Engineer: The target is riboflavin kinase from Devosia riboflavina, with this sequence: MGIRLSGCVIHGDKRGRKLGFPTANLSIAPGVELPPDGVYSCIVWLPGQTTHHGATASVGNNPTFDDVKERRVEIYIHDFDGTLYGHELNICLLTRLRDMRRFSGLDDLTGQTERDVAQSRAMLAHHALTGLLP

The starting antibody Fv, numbered sequentially along each chain, is: VH: QVQLVQSGAEVKKPGASVKVSCKASGYTFTDYYMNWMRQAPGQGLEWMGWINPDSGGTTYADKFQGRVTFTLDTSISTAYMELSRLRSDDTAVYYCAREGDYEAYFDYWGQGTLVTVSS VL: DVVMTQSPLSLPVTLGQPASISCRSSQSLLHRSGKTYLHWYLQKPGQSPQLLIYLGSNRASGVPDRFSGSGSGTDFTLKISRVEAEDVGVYYCMQALQWPYTFGQGTKLEIK

Computed backbone of the complex, before any changes:
Amino acid sequence: MGIRLSGCVIHGDKRGRKLGFPTANLSIAPGVELPPDGVYSCIVWLPGQTTHHGATASVGNNPTFDDVKERRVEIYIHDFDGTLYGHELNICLLTRLRDMRRFSGLDDLTGQTERDVAQSRAMLAHHALTGLLP
Amino acid sequence: QVQLVQSGAEVKKPGASVKVSCKASGYTFTDYYMNWMRQAPGQGLEWMGWINPDSGGTTYADKFQGRVTFTLDTSISTAYMELSRLRSDDTAVYYCAREGDYEAYFDYWGQGTLVTVSS
Amino acid sequence: DVVMTQSPLSLPVTLGQPASISCRSSQSLLHRSGKTYLHWYLQKPGQSPQLLIYLGSNRASGVPDRFSGSGSGTDFTLKISRVEAEDVGVYYCMQALQWPYTFGQGTKLEIK
Repeated sequence: MGIRLSGCVIHGDKRGRKLGFPTANLSIAPGVELPPDGVYSCIVWLPGQTTHHGATASVGNNPTFDDVKERRVEIYIHDFDGTLYGHELNICLLTRLRDMRRFSGLDDLTGQTERDVAQSRAMLAHHALTGLLP
Repeated sequence: QVQLVQSGAEVKKPGASVKVSCKASGYTFTDYYMNWMRQAPGQGLEWMGWINPDSGGTTYADKFQGRVTFTLDTSISTAYMELSRLRSDDTAVYYCAREGDYEAYFDYWGQGTLVTVSS
Repeated sequence: DVVMTQSPLSLPVTLGQPASISCRSSQSLLHRSGKTYLHWYLQKPGQSPQLLIYLGSNRASGVPDRFSGSGSGTDFTLKISRVEAEDVGVYYCMQALQWPYTFGQGTKLEIK
């Protein structure tokens, strides 16, 4: 079932919170193989919990000039607005929803994020995820 | 007490590159996007792009895509803008500016760096 | 790109009198969050630009209350209720909803 990852929350994306989608950026251990870049429907376990939350994740990096090859996992946890800085999260990437793309501005970014989250929620509603553990 | 202090004026020939520094003080460098603008003599302002000092992510205006690179040295709270393959119409004052509250307004500006491109 | 059009481009004003600067965008600057991504800057002679108004109508820290921003959608106005000598310079509106961010041409305010 999906691709299991874990990592420590190194920063919350404050721009995402201003736009209505607070996200967590995960530091993934060196040498861990990440799946293909893209946006994923996923589930996440919060610290100390055995029940999961639905989430939407992006795997990859923002475009930069080619001087650093660094890939990151950024997660929007559905229906959650707490702080997780410094905590370890366990996640399971389920369905790849789309490729990464550039945006033309804040309206485009927000609109695409809304569609991604809606698609992620729909995918999660069709899965039998009961009893999965971190 | 927020300050952005830029490197000094540069004179360049066409085809060269220039790298302008912007040293920040008085705030947590990684909490605010850094934006770059330029202003040709007697002209208006033109946005070149931003860099997120937390992630290193960038967005460049299409006009500059492929010629401009934003970089950082977070250990000294400094942002850099490098513009390559300079032409005479790149002659301008270049500004760094801090983005306030993630709302794309620029609440503090550097003093500006004049780059003159002439043969 | 979103085109920002300012009017007038040159604005001579008598000290103590009001001034008004218009800014029009080629498309709406209203974000789905309800915020309007229109900002105003003043560039005094020989200086870097400084923020006056952000998100349509909010005054930046230290900006006198004689400055006010208003408008919505595509039409915006900056008003100065009583012009002082220190208000001389070039005023720019900027949209920040779409990339690239774009500025108006500038309005040069002078004391006549």

Where does it sit?

Analyst: The heavy chain meets target H11 and the basic K14, R15 and K18. The light chain covers the target's F103–G105 loop and the helix from L106 to E114. All structures and binding effects here are computed, not measured, and may be mistaken.

Engineer: Tag the first trial, heavy-chain Y33W and T58F, as better, worse or a tie.

Analyst: Worse, by prediction, so the start remains our reference. Heavy-chain W33 lies against target R15 as tyrosine does, and heavy-chain F58 reaches target P63. However, light-chain R32 loses its salt bridge to target D107 and its contact with T110.

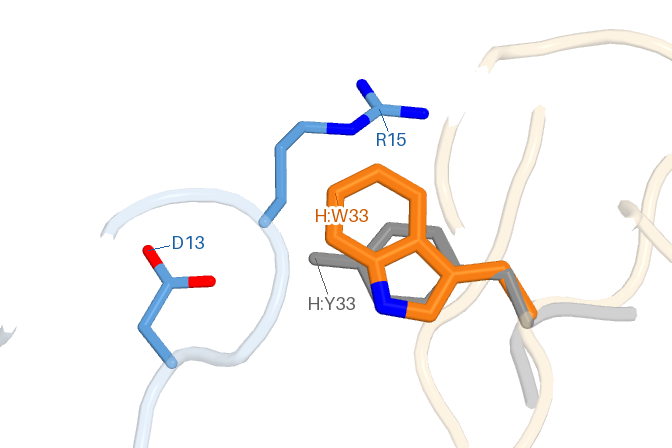
Heavy-chain Y33W, with the old side chain gray, the new orange, and target D13 and R15 blue. Only one of the repeated predictions is pictured each time, with dashes for its possible hydrogen bonds; only those that persist from model to model count as bonds in the text.

Engineer: Does heavy-chain A104G with light-chain S33Y and A96H push affinity up or down?

Analyst: Neither, the prediction suggests, so none is kept. The pose shifts, light-chain Y33 hydrogen-bonds to target E114, and light-chain H96 meets target L106. Heavy-chain position 104 has no stable contact either way. New contacts need not mean improvement.

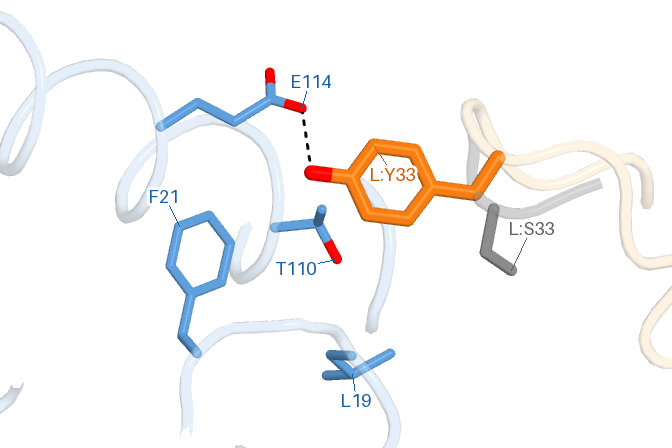
Light-chain S33Y with target T110 and E114.

Engineer: Will the target be bound less tightly after heavy-chain D54Y and A104G?

Analyst: No, more tightly in the model, and this becomes the reference. Heavy-chain Y54 trades a hydrogen bond to target H11 for contact along H11, G12 and D13, while heavy-chain Y33 gains a hydrogen bond to target D13. The broad ring may suit this stretch, though neither change is isolated.

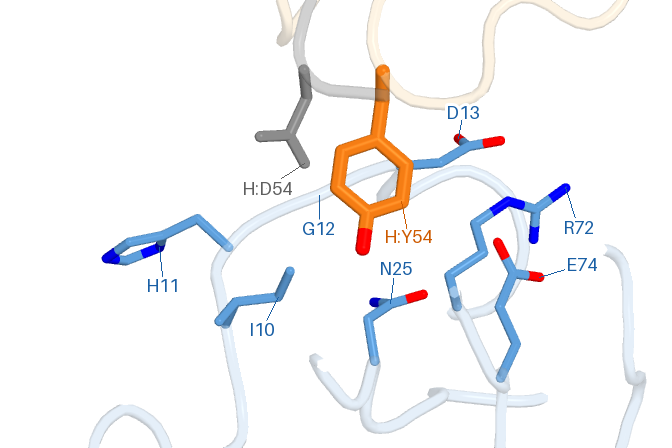
Heavy-chain D54Y with target H11, G12 and D13.

Engineer: Is the variant with heavy-chain Y33W and Y54D a poorer binder than the reference?

Analyst: Yes, it is predicted to be far poorer and is dropped. Heavy-chain W33 lacks tyrosine's hydrogen bonds to target D13 and R15, suggesting the hydroxyl matters. Heavy-chain D54 hydrogen-bonds to target H11 and N25 but no longer covers G12 and D13.

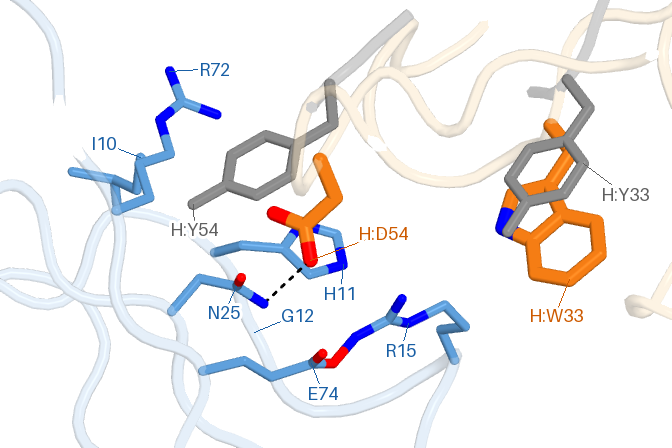
Heavy-chain Y54D and Y33W with target H11, R15 and N25.

Engineer: Describe binding with heavy-chain P53F, S55T and G56N.

Analyst: It is expected to match the reference, which stays. In a shifted pose, heavy-chain T55 and N56 reach target K69, with T55 also against target R72, while heavy-chain F53 finds no lasting partner. Heavy-chain Y33 stops resting on target R15, so gains and losses may cancel.

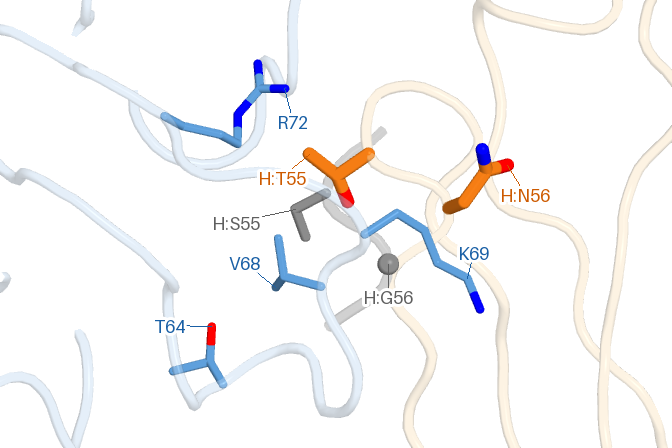
Heavy-chain S55T and G56N with target K69 and R72.

Engineer: Heavy-chain Y54D with light-chain Q98R: better, worse or a tie?

Analyst: Worse, as modelled, so neither is kept. Light-chain R98 hydrogen-bonds to target S104, but heavy-chain D54 meets only target H11. Losing the ring's wider coverage may outweigh what this combination adds.

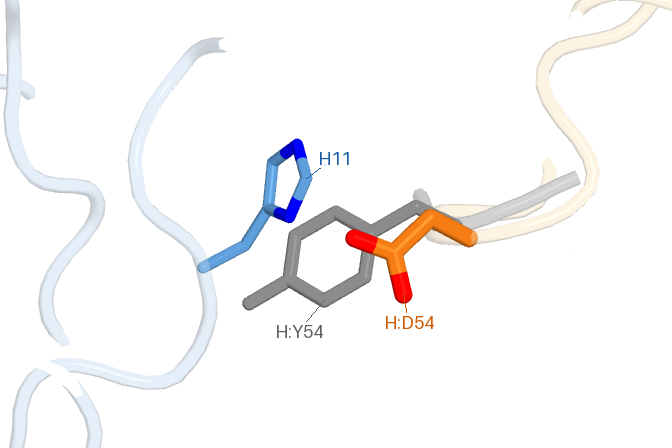
Heavy-chain Y54D with target H11, the old binder overlaid on the new pose.

Engineer: Which way does affinity move with heavy-chain Y54D and S55E plus light-chain S33Y?

Analyst: Up, by prediction, and all three enter the reference. Heavy-chain D54 only grazes the target, but heavy-chain E55 forms a salt bridge with target R72, despite the nearby acid E74. Light-chain Y33 lies against target T110 and E114 and hydrogen-bonds to the latter, where serine makes no stable contact. Together these gains plausibly outweigh the lost ring.

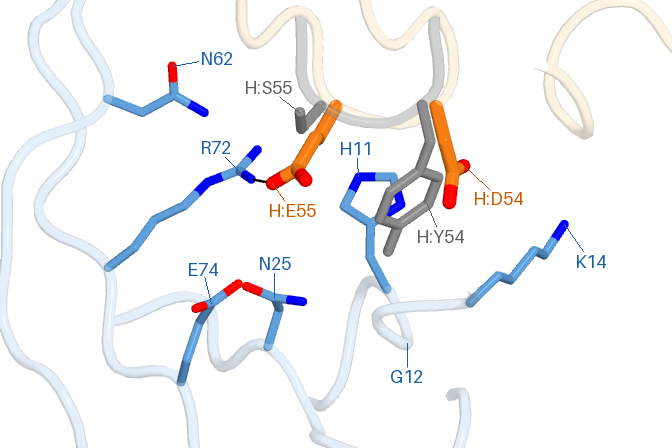
Heavy-chain Y54D and S55E with target H11, R72 and E74, the old binder overlaid on the new pose.

Engineer: Will binding be looser after heavy-chain N52H and light-chain K35R?

Analyst: Yes, the model expects looser binding, and both are dropped. Heavy-chain H52 meets target F65, but light-chain R35 still puts positive charge near target K18. Elsewhere, heavy-chain D62 loses its salt bridge to target R102, and light-chain Q98 its hydrogen bond to target S104, which may explain the decline.

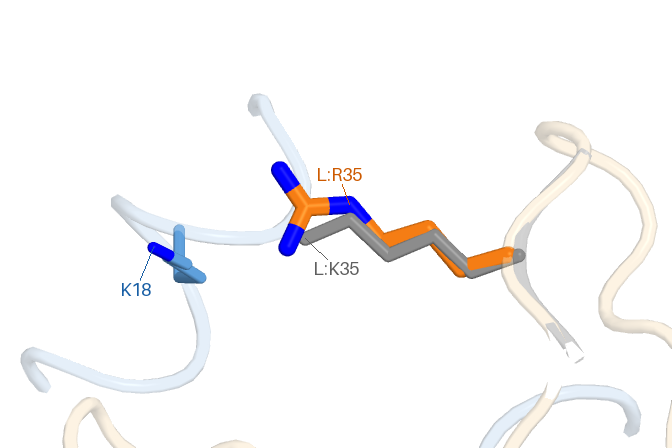
Light-chain K35R with target K18.

Engineer: Do heavy-chain N35H, N52H and D62Q make a poorer binder?

Analyst: Yes, a poorer one by prediction, so the reference stands. Heavy-chain H52 again meets target F65, while heavy-chain H35 has no lasting target contact. Neutral Q62 in the heavy-chain framework cannot keep the salt bridge to target R102, a plausible cost, though contacts with target R15 and K18 also go.

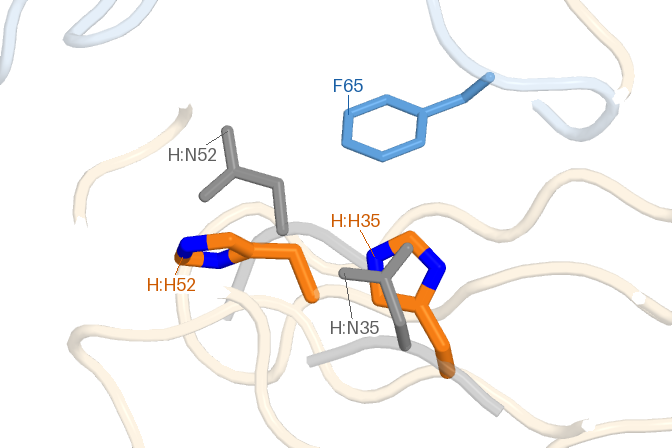
Heavy-chain N52H and N35H with target F65.

Engineer: How would you tag light-chain G34D with Q98Y?

Analyst: Worse, as computed, and neither carries forward. Light-chain D34 finds no target partner, and light-chain Y98 gives up glutamine's hydrogen bond to target S104. Farther away, heavy-chain D101 loses its salt bridge to target K18.

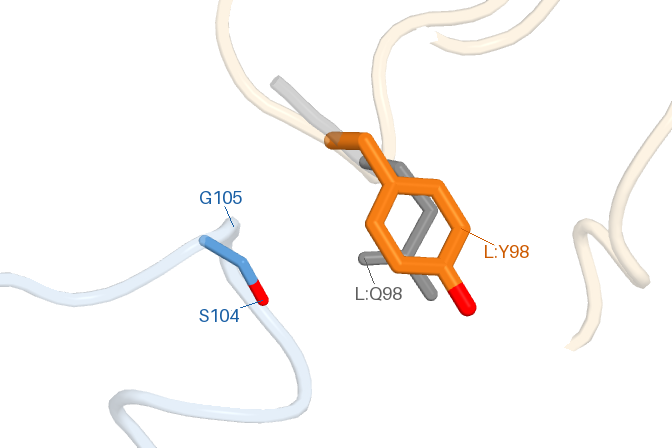
Light-chain Q98Y with target S104 and G105.

Engineer: Do heavy-chain G56S and T59F with light-chain Q98Y raise or lower affinity?

Analyst: Neither, it seems from the prediction, so the reference stays. Light-chain Y98 again lacks the bond to target S104, and heavy-chain S56 makes no stable contact. Compensation may come from heavy-chain F59 against target R102 and a salt bridge from heavy-chain D54 to target K14.

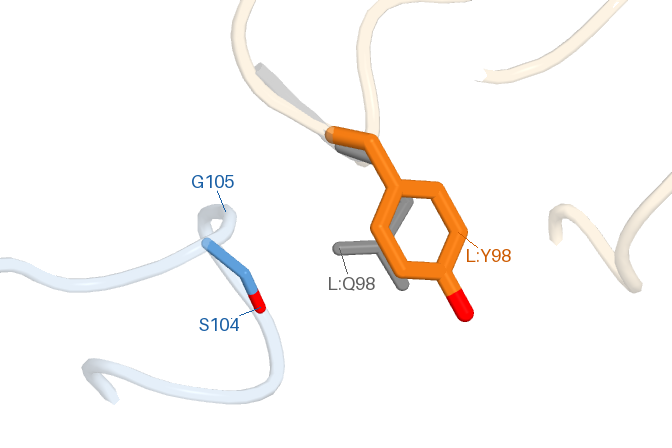
Light-chain Q98Y beside target S104 and G105.

Engineer: Is the target held less tightly after light-chain A96T and Q98Y?

Analyst: No, slightly more tightly in the model, making this the reference. Here light-chain Y98 rests against target S104 in place of the hydrogen bond, and light-chain W99 gains contact with target L106. Light-chain T96, like alanine, has no lasting target contact, so any contribution is probably indirect.

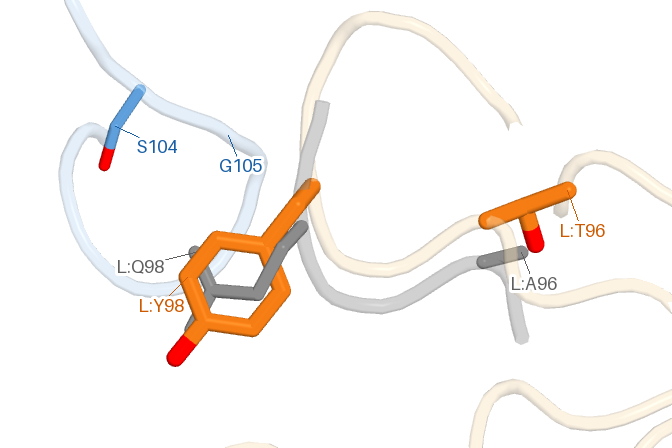
Light-chain Q98Y and A96T with target S104 and G105.

Engineer: Does heavy-chain G56S with light-chain K35Y and T96A give a poorer binder?

Analyst: Yes, poorer as predicted, and all are dropped. Neither light-chain position engages the target. Heavy-chain S56 gains a backbone hydrogen bond to target R72, but heavy-chain E55 loses its salt bridge to that arginine, possibly an unfavorable exchange.

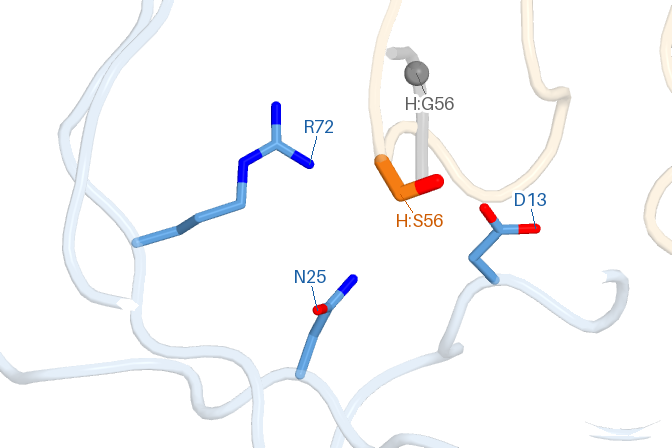
Heavy-chain G56S with target R72, the old binder overlaid on the new pose.

Engineer: Describe how heavy-chain T59Y with light-chain T96A compares with the reference.

Analyst: Its computed binding is about the same, so neither is adopted. Heavy-chain Y59 reaches target R102, which threonine does not, while light-chain W99 loses contact with target R15. Light-chain position 96 still has no stable partner.

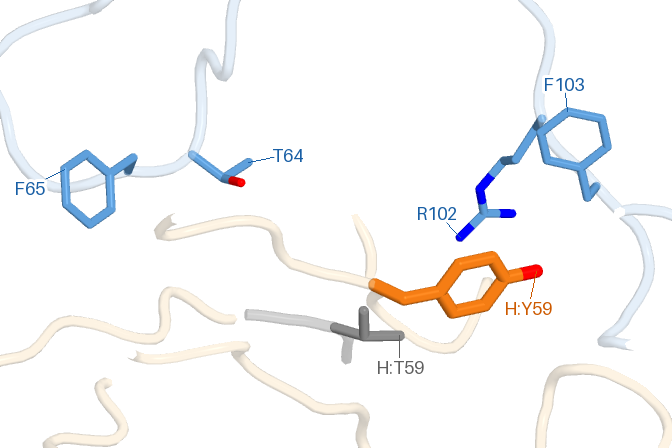
Heavy-chain T59Y with target R102 and F103.

Engineer: Which design is best overall?

Analyst: The one carrying heavy-chain S55E and A104G with light-chain S33Y, A96T and Q98Y. It is predicted to bind far better than the start, with a confidently modelled interface. Its sequence is: VH: QVQLVQSGAEVKKPGASVKVSCKASGYTFTDYYMNWMRQAPGQGLEWMGWINPDEGGTTYADKFQGRVTFTLDTSISTAYMELSRLRSDDTAVYYCAREGDYEGYFDYWGQGTLVTVSS VL: DVVMTQSPLSLPVTLGQPASISCRSSQSLLHRYGKTYLHWYLQKPGQSPQLLIYLGSNRASGVPDRFSGSGSGTDFTLKISRVEAEDVGVYYCMQTLYWPYTFGQGTKLEIK

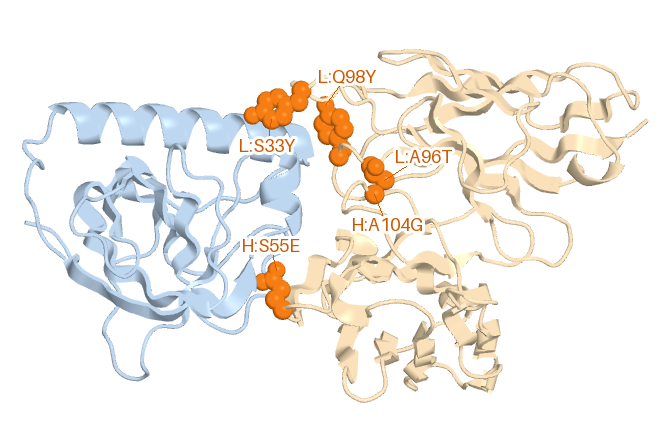
The final complex, with the target pale blue, the binder pale orange, and side chains that differ from the start as orange spheres.

Engineer: What does this target want from a binder?

Analyst: The predictions favor acids facing its basic residues: heavy-chain D31, E55 and D62 opposite target K14, R72 and R102. They favor aromatic rings too: heavy-chain Y102 against target K14 and R15, light-chain Y37 against target L106, and light-chain Y98 and W99 along the target's S104 loop. Target D107, T110 and E114 suit side chains that both pack and donate hydrogen bonds, namely light-chain H31, Y33 and the positively charged R32. Light-chain L97 and W99 add backbone hydrogen bonds.

The predictions disfavor combinations with tryptophan at heavy-chain 33, histidine at heavy-chain 52, or broken salt bridges to target R72 or R102. Rings at heavy-chain 59 bring no clear gain. Since every trial combines changes, these preferences for single positions remain inferences.